Student: The target is a DUF2789 domain-containing protein from Oceanospirillaceae.

Target sequence: MLYYDTEMQQLFKQLGLNDDPDSIDDFIEQNKIYTHELHIADAPCWSKSQSDFLRESIYYDSKWSDSIDELDIILRN

Starting minibinder: MNAKERKEAWKQLLKEIRKLYKENPPLTQSDYVFLKQAAFLVKLGKKTPAEIRKIMKETLEEAKERAAQ

This is the structural model for those sequences.
């Protein structure tokens, strides 16, 4: 059973995605990134507004930056 | 380190990696992913923060060497 902390669930909610653990697992399995050259914000699974949010949050070190970096790592593992 | 201490150390490393990437143009997107993956090993208890900071320094020096080629 995979566990996702409150911060990861809040990130999924902020992105407009279902935030229950099974939904997070499904998203990760369906949207794996297989190249190191693709920035997480450029992945094909995002809408433009989701992509913009991710890119800006990382660039400005928002409160979301750490959770986005964790998601980035998980999507590539 | 306990799990809480590892999580906090890992978060601090992520901040340092974001700054390093932003401030050092020779670092590529692939370098950035590599460093974040390496830092995650601290959260898992598989490496120390000092080991990751050494990897950050080595990766930056290698990137500078590549850019000078």
């Amino acid at each position: 059973m995979l566990y996702y902390d409150t911060e990861m669930q809040q990130l999924f909610k902020q992105l407009g995605l279902n935030d229950d653990p099974d939904s997070i697992d499904d998203f990760i399995e369906q949207n794996k990134i297989y190249t190191h050259e693709l920035h997480i914000a450029d992945a094909p699974c995002w809408s433009k507004s989701q992509s913009d949010f991710l890119r800006e949050s990382i660039y400005y070190d928002s409160k979301w930056s750490d959770s986005i970096d964790e998601l980035d790592i998980i999507l590539r593992n | 380190m306990n799990a809480k201490e590892r999580k906090e150390a890992w978060k601090q490393l992520l901040k340092e990696i974001r700054k390093l990437y932003k401030e050092n143009p020779p670092l590529t997107q692939s370098d950035y992913v590599f460093l974040k993956q390496a830092a995650f090993l601290v959260k898992l208890g598989k490496k120390t923060p000092a080991e990751i900071r050494k990897i950050m320094k080595e990766t930056l020096e290698e990137a500078k060497e590549r850019a000078a080629q």

Tutor: All structures and effects on binding here are computed predictions, not measurements.

Student: The first trial makes S30A and K54Q in the binder. S30 only grazes target H36 and E37, and K54 has no lasting target contact. What happens?

Tutor: Predicted binding is weaker, so the starting design remains the reference, the best so far on which each trial builds. A30 rests against target H36 and Q54 stays out of the interface. These contacts don't explain the loss.

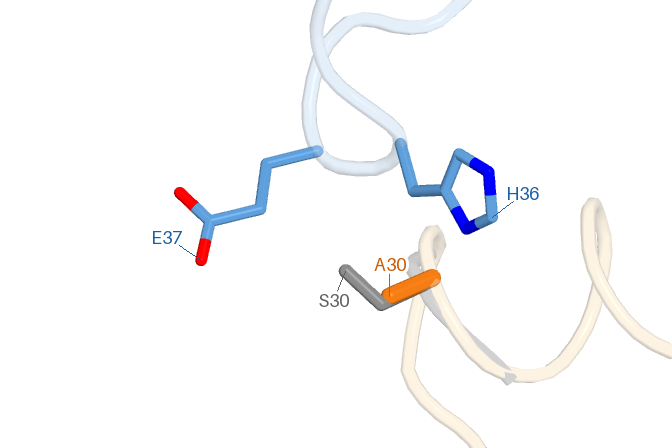
S30A beside target H36 and E37, with the old side chain gray, the new one orange and target residues blue. Throughout, dashed lines are the polar contacts of just the one model drawn; some don't hold up in repeat predictions, and the text doesn't count them.

Student: What about K11H? In the binder's first helix, K11 forms a salt bridge with target E7 and touches D66.

Tutor: It weakens predicted binding. H11 touches and hydrogen-bonds to target D66, but the E7 bridge is gone, and binder K36 loses target I73. Histidine, shorter and mostly neutral, probably cannot replace lysine's charge.

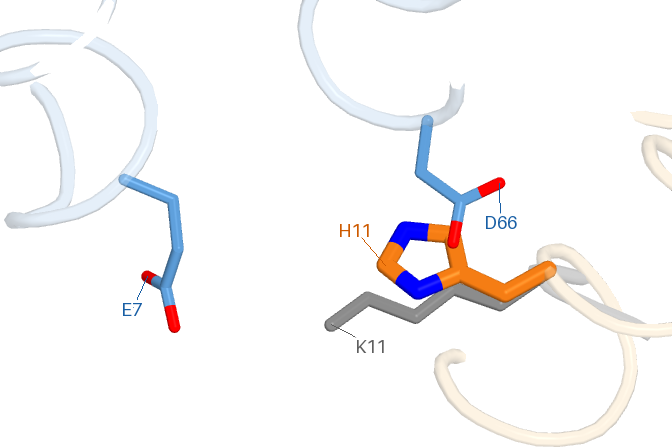
K11H with target E7 and D66.

Student: Next come R18A and K36L. R18 bridges to target D61, D66 and D69 and touches I58 and S65. K36, in the second helix, bridges to target D69 and D72 and lies against I73.

Tutor: Predicted binding is far weaker, and the binder has no reliable placement. Removing two positive charges from an acidic patch is the likely cause, though their shares can't be separated.

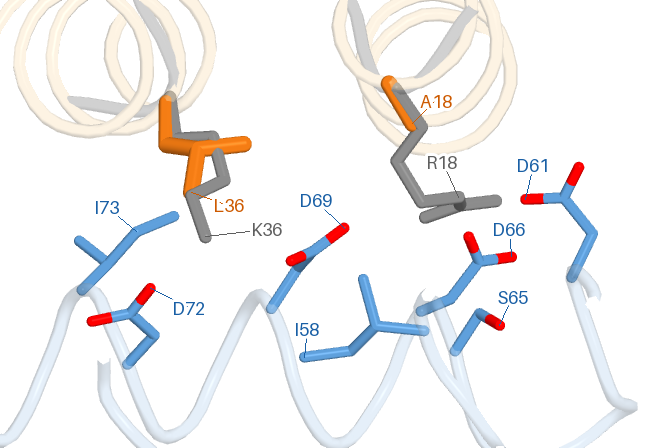
R18A and K36L overlaid on the reference pose, with target D61, D66, D69 and D72.

Student: And Q29E with S30D? Q29 touches target E37, L38 and H39 and hydrogen-bonds to the L38 backbone, while S30 skims H36 and E37.

Tutor: The pair gives much weaker predicted binding, with no trustworthy arrangement of the complex. The new carboxylates may be repelled by target E37.

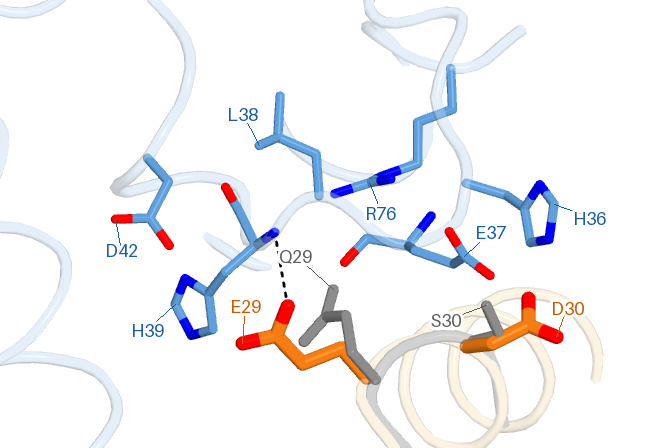
Q29E and S30D near target H36, E37, L38 and H39.

Student: How does S30I fare alone, replacing that light contact with target H36 and E37?

Tutor: Predicted binding comes out weaker, although I30 sits against both residues. More contact isn't automatically better: this polar edge may suit a small hydroxyl more than a hydrocarbon.

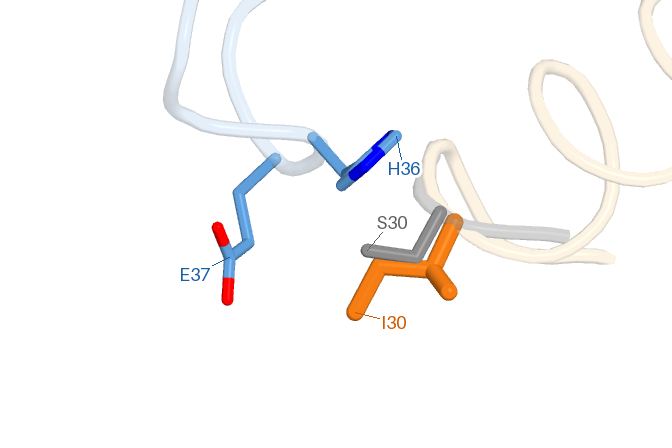
S30I with target H36 and E37.

Student: Now K11R and S30E. K11 pairs with target E7 and touches D66, and S30 lies at the fringe of H36 and E37.

Tutor: Here predicted binding is far weaker, and the binder's position is uncertain. Arginine keeps the positive charge, so I suspect the glutamate near target E37, but neither mutation is tested alone.

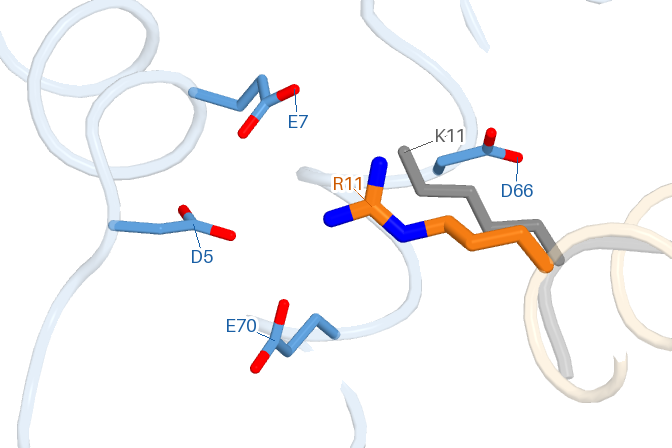
K11R among target D5, E7, D66 and E70.

Student: What do L14R and R18E do? L14 lies against target D69, and R18 bridges to D61, D66 and D69.

Tutor: They make predicted binding much weaker, leaving no dependable model of the complex. E18 would face three aspartates, and an arginine one helical turn away apparently cannot compensate.

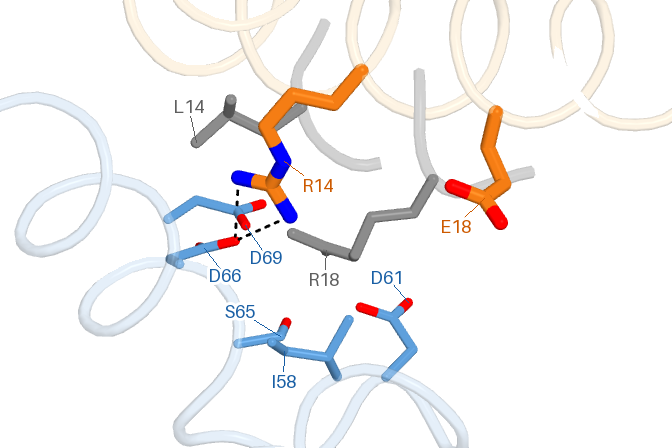
L14R and R18E with target D61, D66 and D69.

Student: Then K7R with S30A? K7 forms salt bridges with target D5 and E7, and S30 brushes H36 and E37.

Tutor: The result is weaker predicted binding. R7 keeps both bridges, and A30 again meets target H36. Both trials containing S30A lose, which casts suspicion on it, but the contacts offer no clear cause.

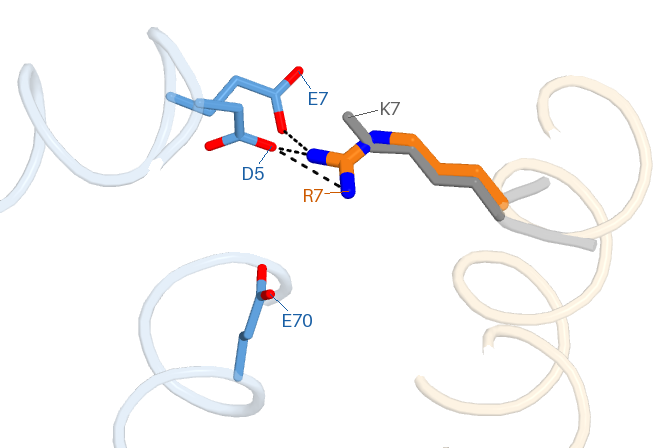
K7R with target D5, E7 and E70.

Student: How about K36Y and K43N? K36 pairs with target D69 and D72 and touches I73, while K43 pairs with target E70.

Tutor: Predicted binding becomes far weaker, and the binder can't be placed with confidence. Both replacements are neutral, so giving up the second helix's salt bridges is a plausible reason.

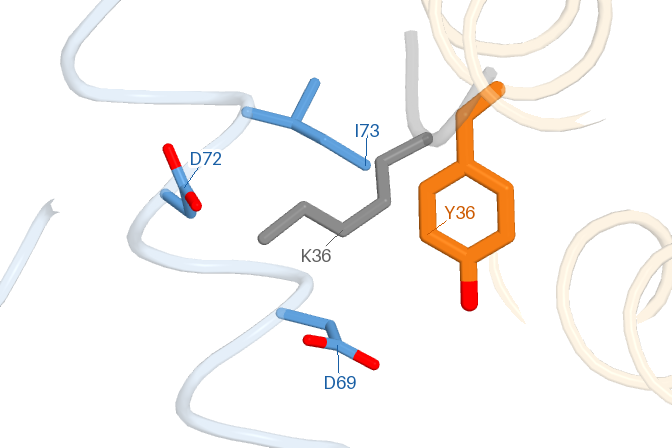
K36Y with target D69, D72 and I73.

Student: Next are R18H and Q29I. R18 reaches target D61, D66 and D69, and Q29 hydrogen-bonds to the backbone of target L38.

Tutor: Together they leave predicted binding much weaker. H18 touches target I58 and Y59 and hydrogen-bonds to their backbones, but makes no salt bridges. I29 touches target E37 and H39 without the L38 bond. Binder S30 settles against target H36, and binder K11 loses its bridge to E7. The new contacts probably can't repay the lost charge pairs.

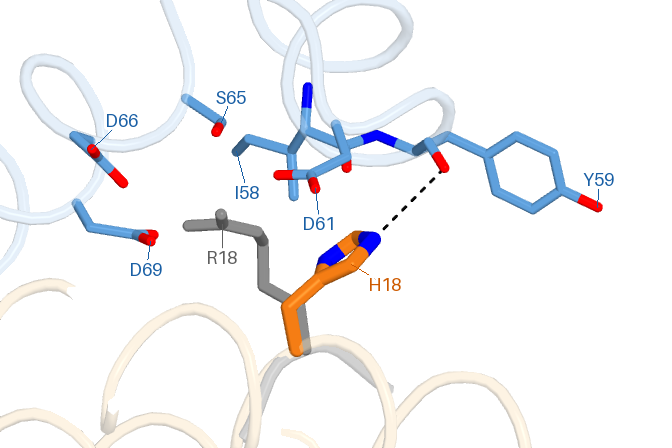
R18H with target I58, Y59, D61, D66 and D69.

Student: What of K22F and Q37L? K22 lies along target Y59 and hydrogen-bonds to its backbone, and Q37 hydrogen-bonds to target H36.

Tutor: Predicted binding is weaker. F22 contacts target I58 and Y59, and L37 contacts target H36 and I73. Elsewhere in the binder, W10 reaches target I73, and K15 bridges to target D66 as K11 leaves it. The two lost hydrogen bonds may outweigh the added nonpolar contact.

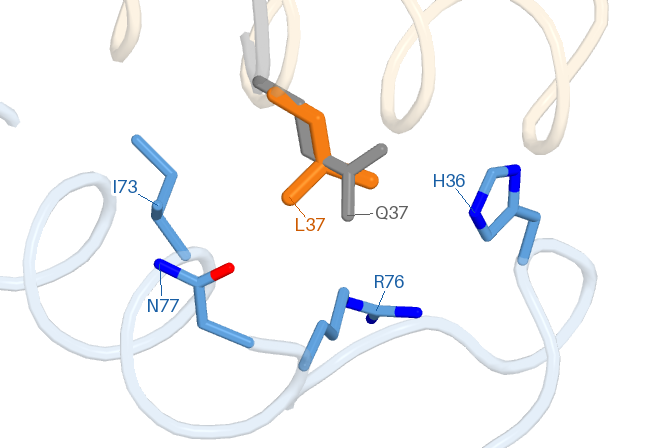
Q37L with target H36, I73, R76 and N77.

Student: And L14F with Q29Y? L14 touches target D69, while Q29 sits on the target loop from E37 to H39.

Tutor: This combination weakens predicted binding. F14 still touches target D69. Y29 stays against target L38 and H39, trading the L38 hydrogen bond for bonds to D72 and the I40 backbone. Those contacts look reasonable and don't account for the drop.

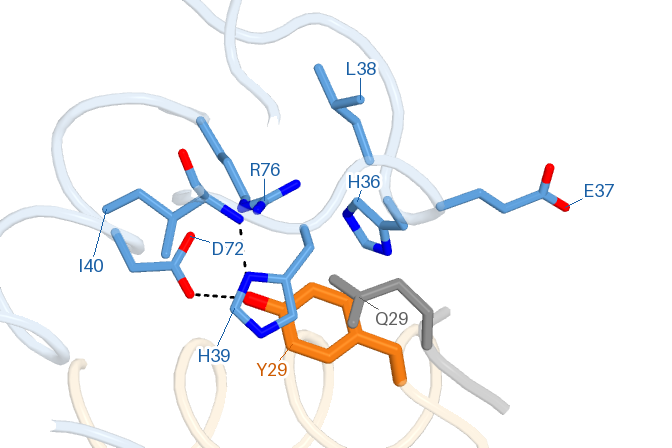
Q29Y with target L38, H39, I40 and D72.

Student: Now K4E and F40Y. K4 has no persistent target contact, and F40 rests on target I73.

Tutor: Predicted binding is stronger, and this design becomes the reference. Y40 keeps target I73 while also touching and hydrogen-bonding to E70, and E4 stays out of the interface. A ring with a hydroxyl plausibly suits this mixed surface, though K4E could contribute too.

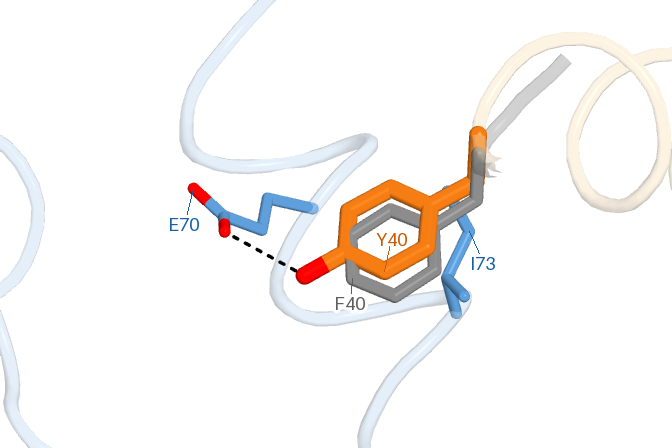
F40Y with target E70 and I73.

Student: What does W10F do? W10, in the first helix, lies against target E70.

Tutor: It strengthens predicted binding and joins K4E and F40Y in the reference. F10 touches both target E70 and I73, so the smaller ring may fit better. Binder Y40 loses its hydrogen bond to E70, suggesting that bond is dispensable.

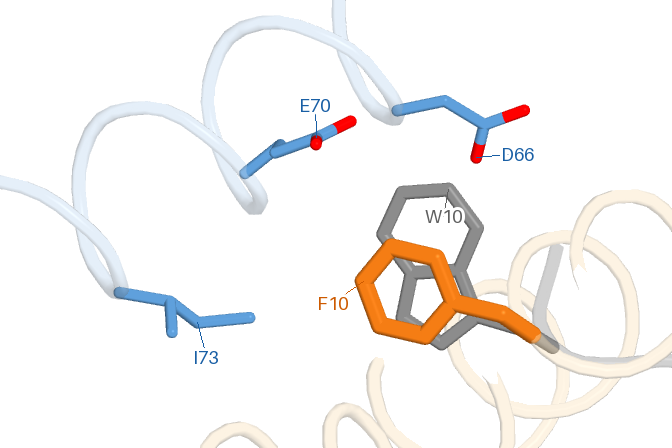
W10F with target D66, E70 and I73.

Student: Then Y32F and K57A? Y32 makes only glancing contact with target I58 and D69, and K57, in the third helix, has no steady target partner.

Tutor: Stronger predicted binding carries both into the reference. F32 settles onto target I58, binder R18 gains a hydrogen bond to target S65, and A57 makes no lasting contact. Dropping the hydroxyl may help the ring meet the nonpolar isoleucine, but the trial doesn't isolate it.

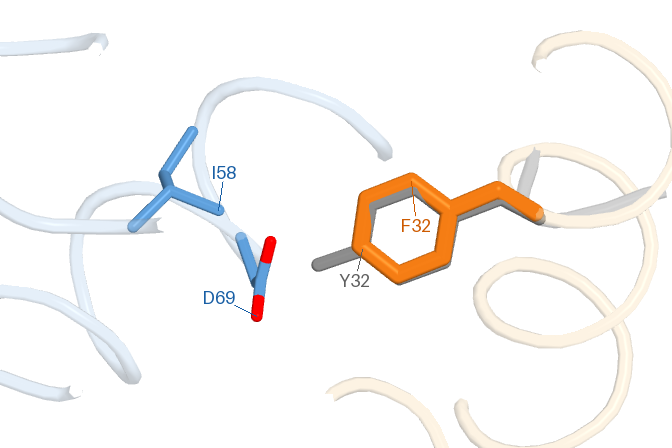
Y32F with target I58 and D69.

Student: How about S30N and K43E? S30 grazes target H36 and E37, and K43 forms a salt bridge with target E70.

Tutor: Against the updated reference, predicted binding is weaker. N30 touches target H36, while E43 puts a negative charge beside target E70. Binder L14 and Y40 lose contact with target D66 and E70 respectively, and R18 loses its hydrogen bond to target S65. Repulsion in place of attraction probably contributes.

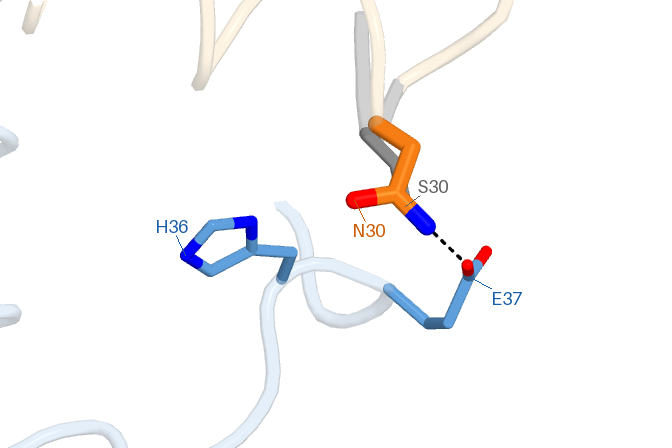
S30N with target H36 and E37.

Student: What happens with R18N alone? R18 now bridges to target D61, D66 and D69 and hydrogen-bonds to S65.

Tutor: Predicted binding is far weaker. N18 scarcely reaches target I58 and D61, and binder L14, Q29 and F32 lose their contacts with target D66, L38 and I58 respectively. Arginine's length and charge seem to hold the surrounding interface in place.

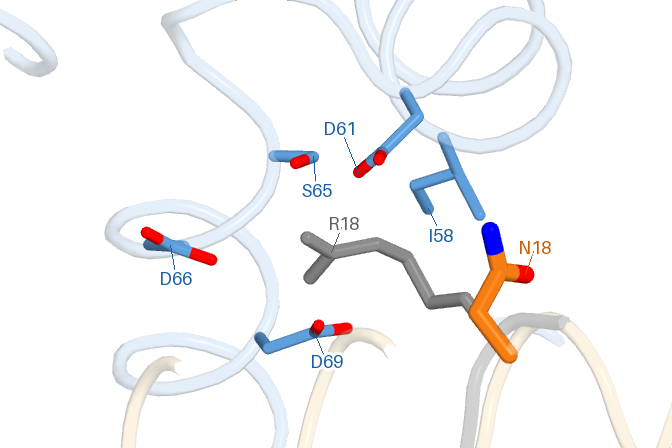
R18N with target I58, D61, S65, D66 and D69.

Student: And R18F with Q37M? R18 holds those same aspartates, and Q37 hydrogen-bonds to target H36.

Tutor: Much weaker predicted binding follows, with no reliable placement. Phenylalanine has bulk but no charge, which fits the idea that position 18 needs its salt bridges, although Q37M may add to the loss.

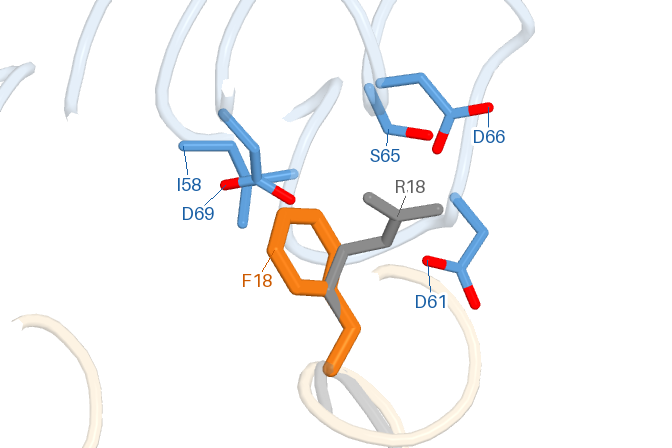
R18F overlaid on the reference pose, with target I58, D61, S65, D66 and D69.

Student: Which design is best overall?

Tutor: The reference carrying K4E, W10F, Y32F, F40Y and K57A. Its predicted binding is far stronger than the starting design's, and its interface is modelled with confidence.

Final sequence: MNAEERKEAFKQLLKEIRKLYKENPPLTQSDFVFLKQAAYLVKLGKKTPAEIRKIMAETLEEAKERAAQ

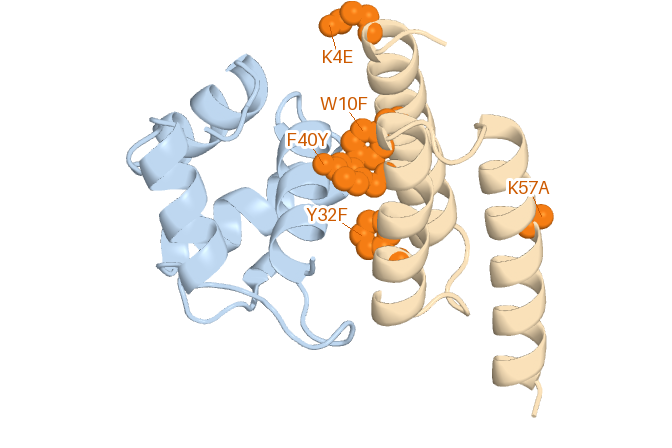
The final complex, with the target pale blue, the binder pale orange and side chains that differ from the start as orange spheres.

Student: So what does this target want from a binder?

Tutor: The predictions favor long, positive side chains facing its acidic surface. Binder R18 is the clearest case, bridging to target D61, D66 and D69, and every variant replacing it fares far worse. Binder lysines extend the pattern: K7 pairs with target D5, K11 with E7, K36 with D69 and D72, and K43 with E70.

Among those charges, the favored design sets aromatic rings against nonpolar spots, with F10 and Y40 on target I73 and F32 on target I58. Of these mutations, only W10F is tested alone. Around the edge, it keeps polar side chains: K22 at target Y59, Q29 at the target loop from E37 to H39, Q37 at target H36, and a small serine at position 30.

The predictions argue against removing the interface's positive charges, placing acids near target E37, E70 or the aspartate cluster, and trading polar edge residues for hydrophobic ones just to add contact.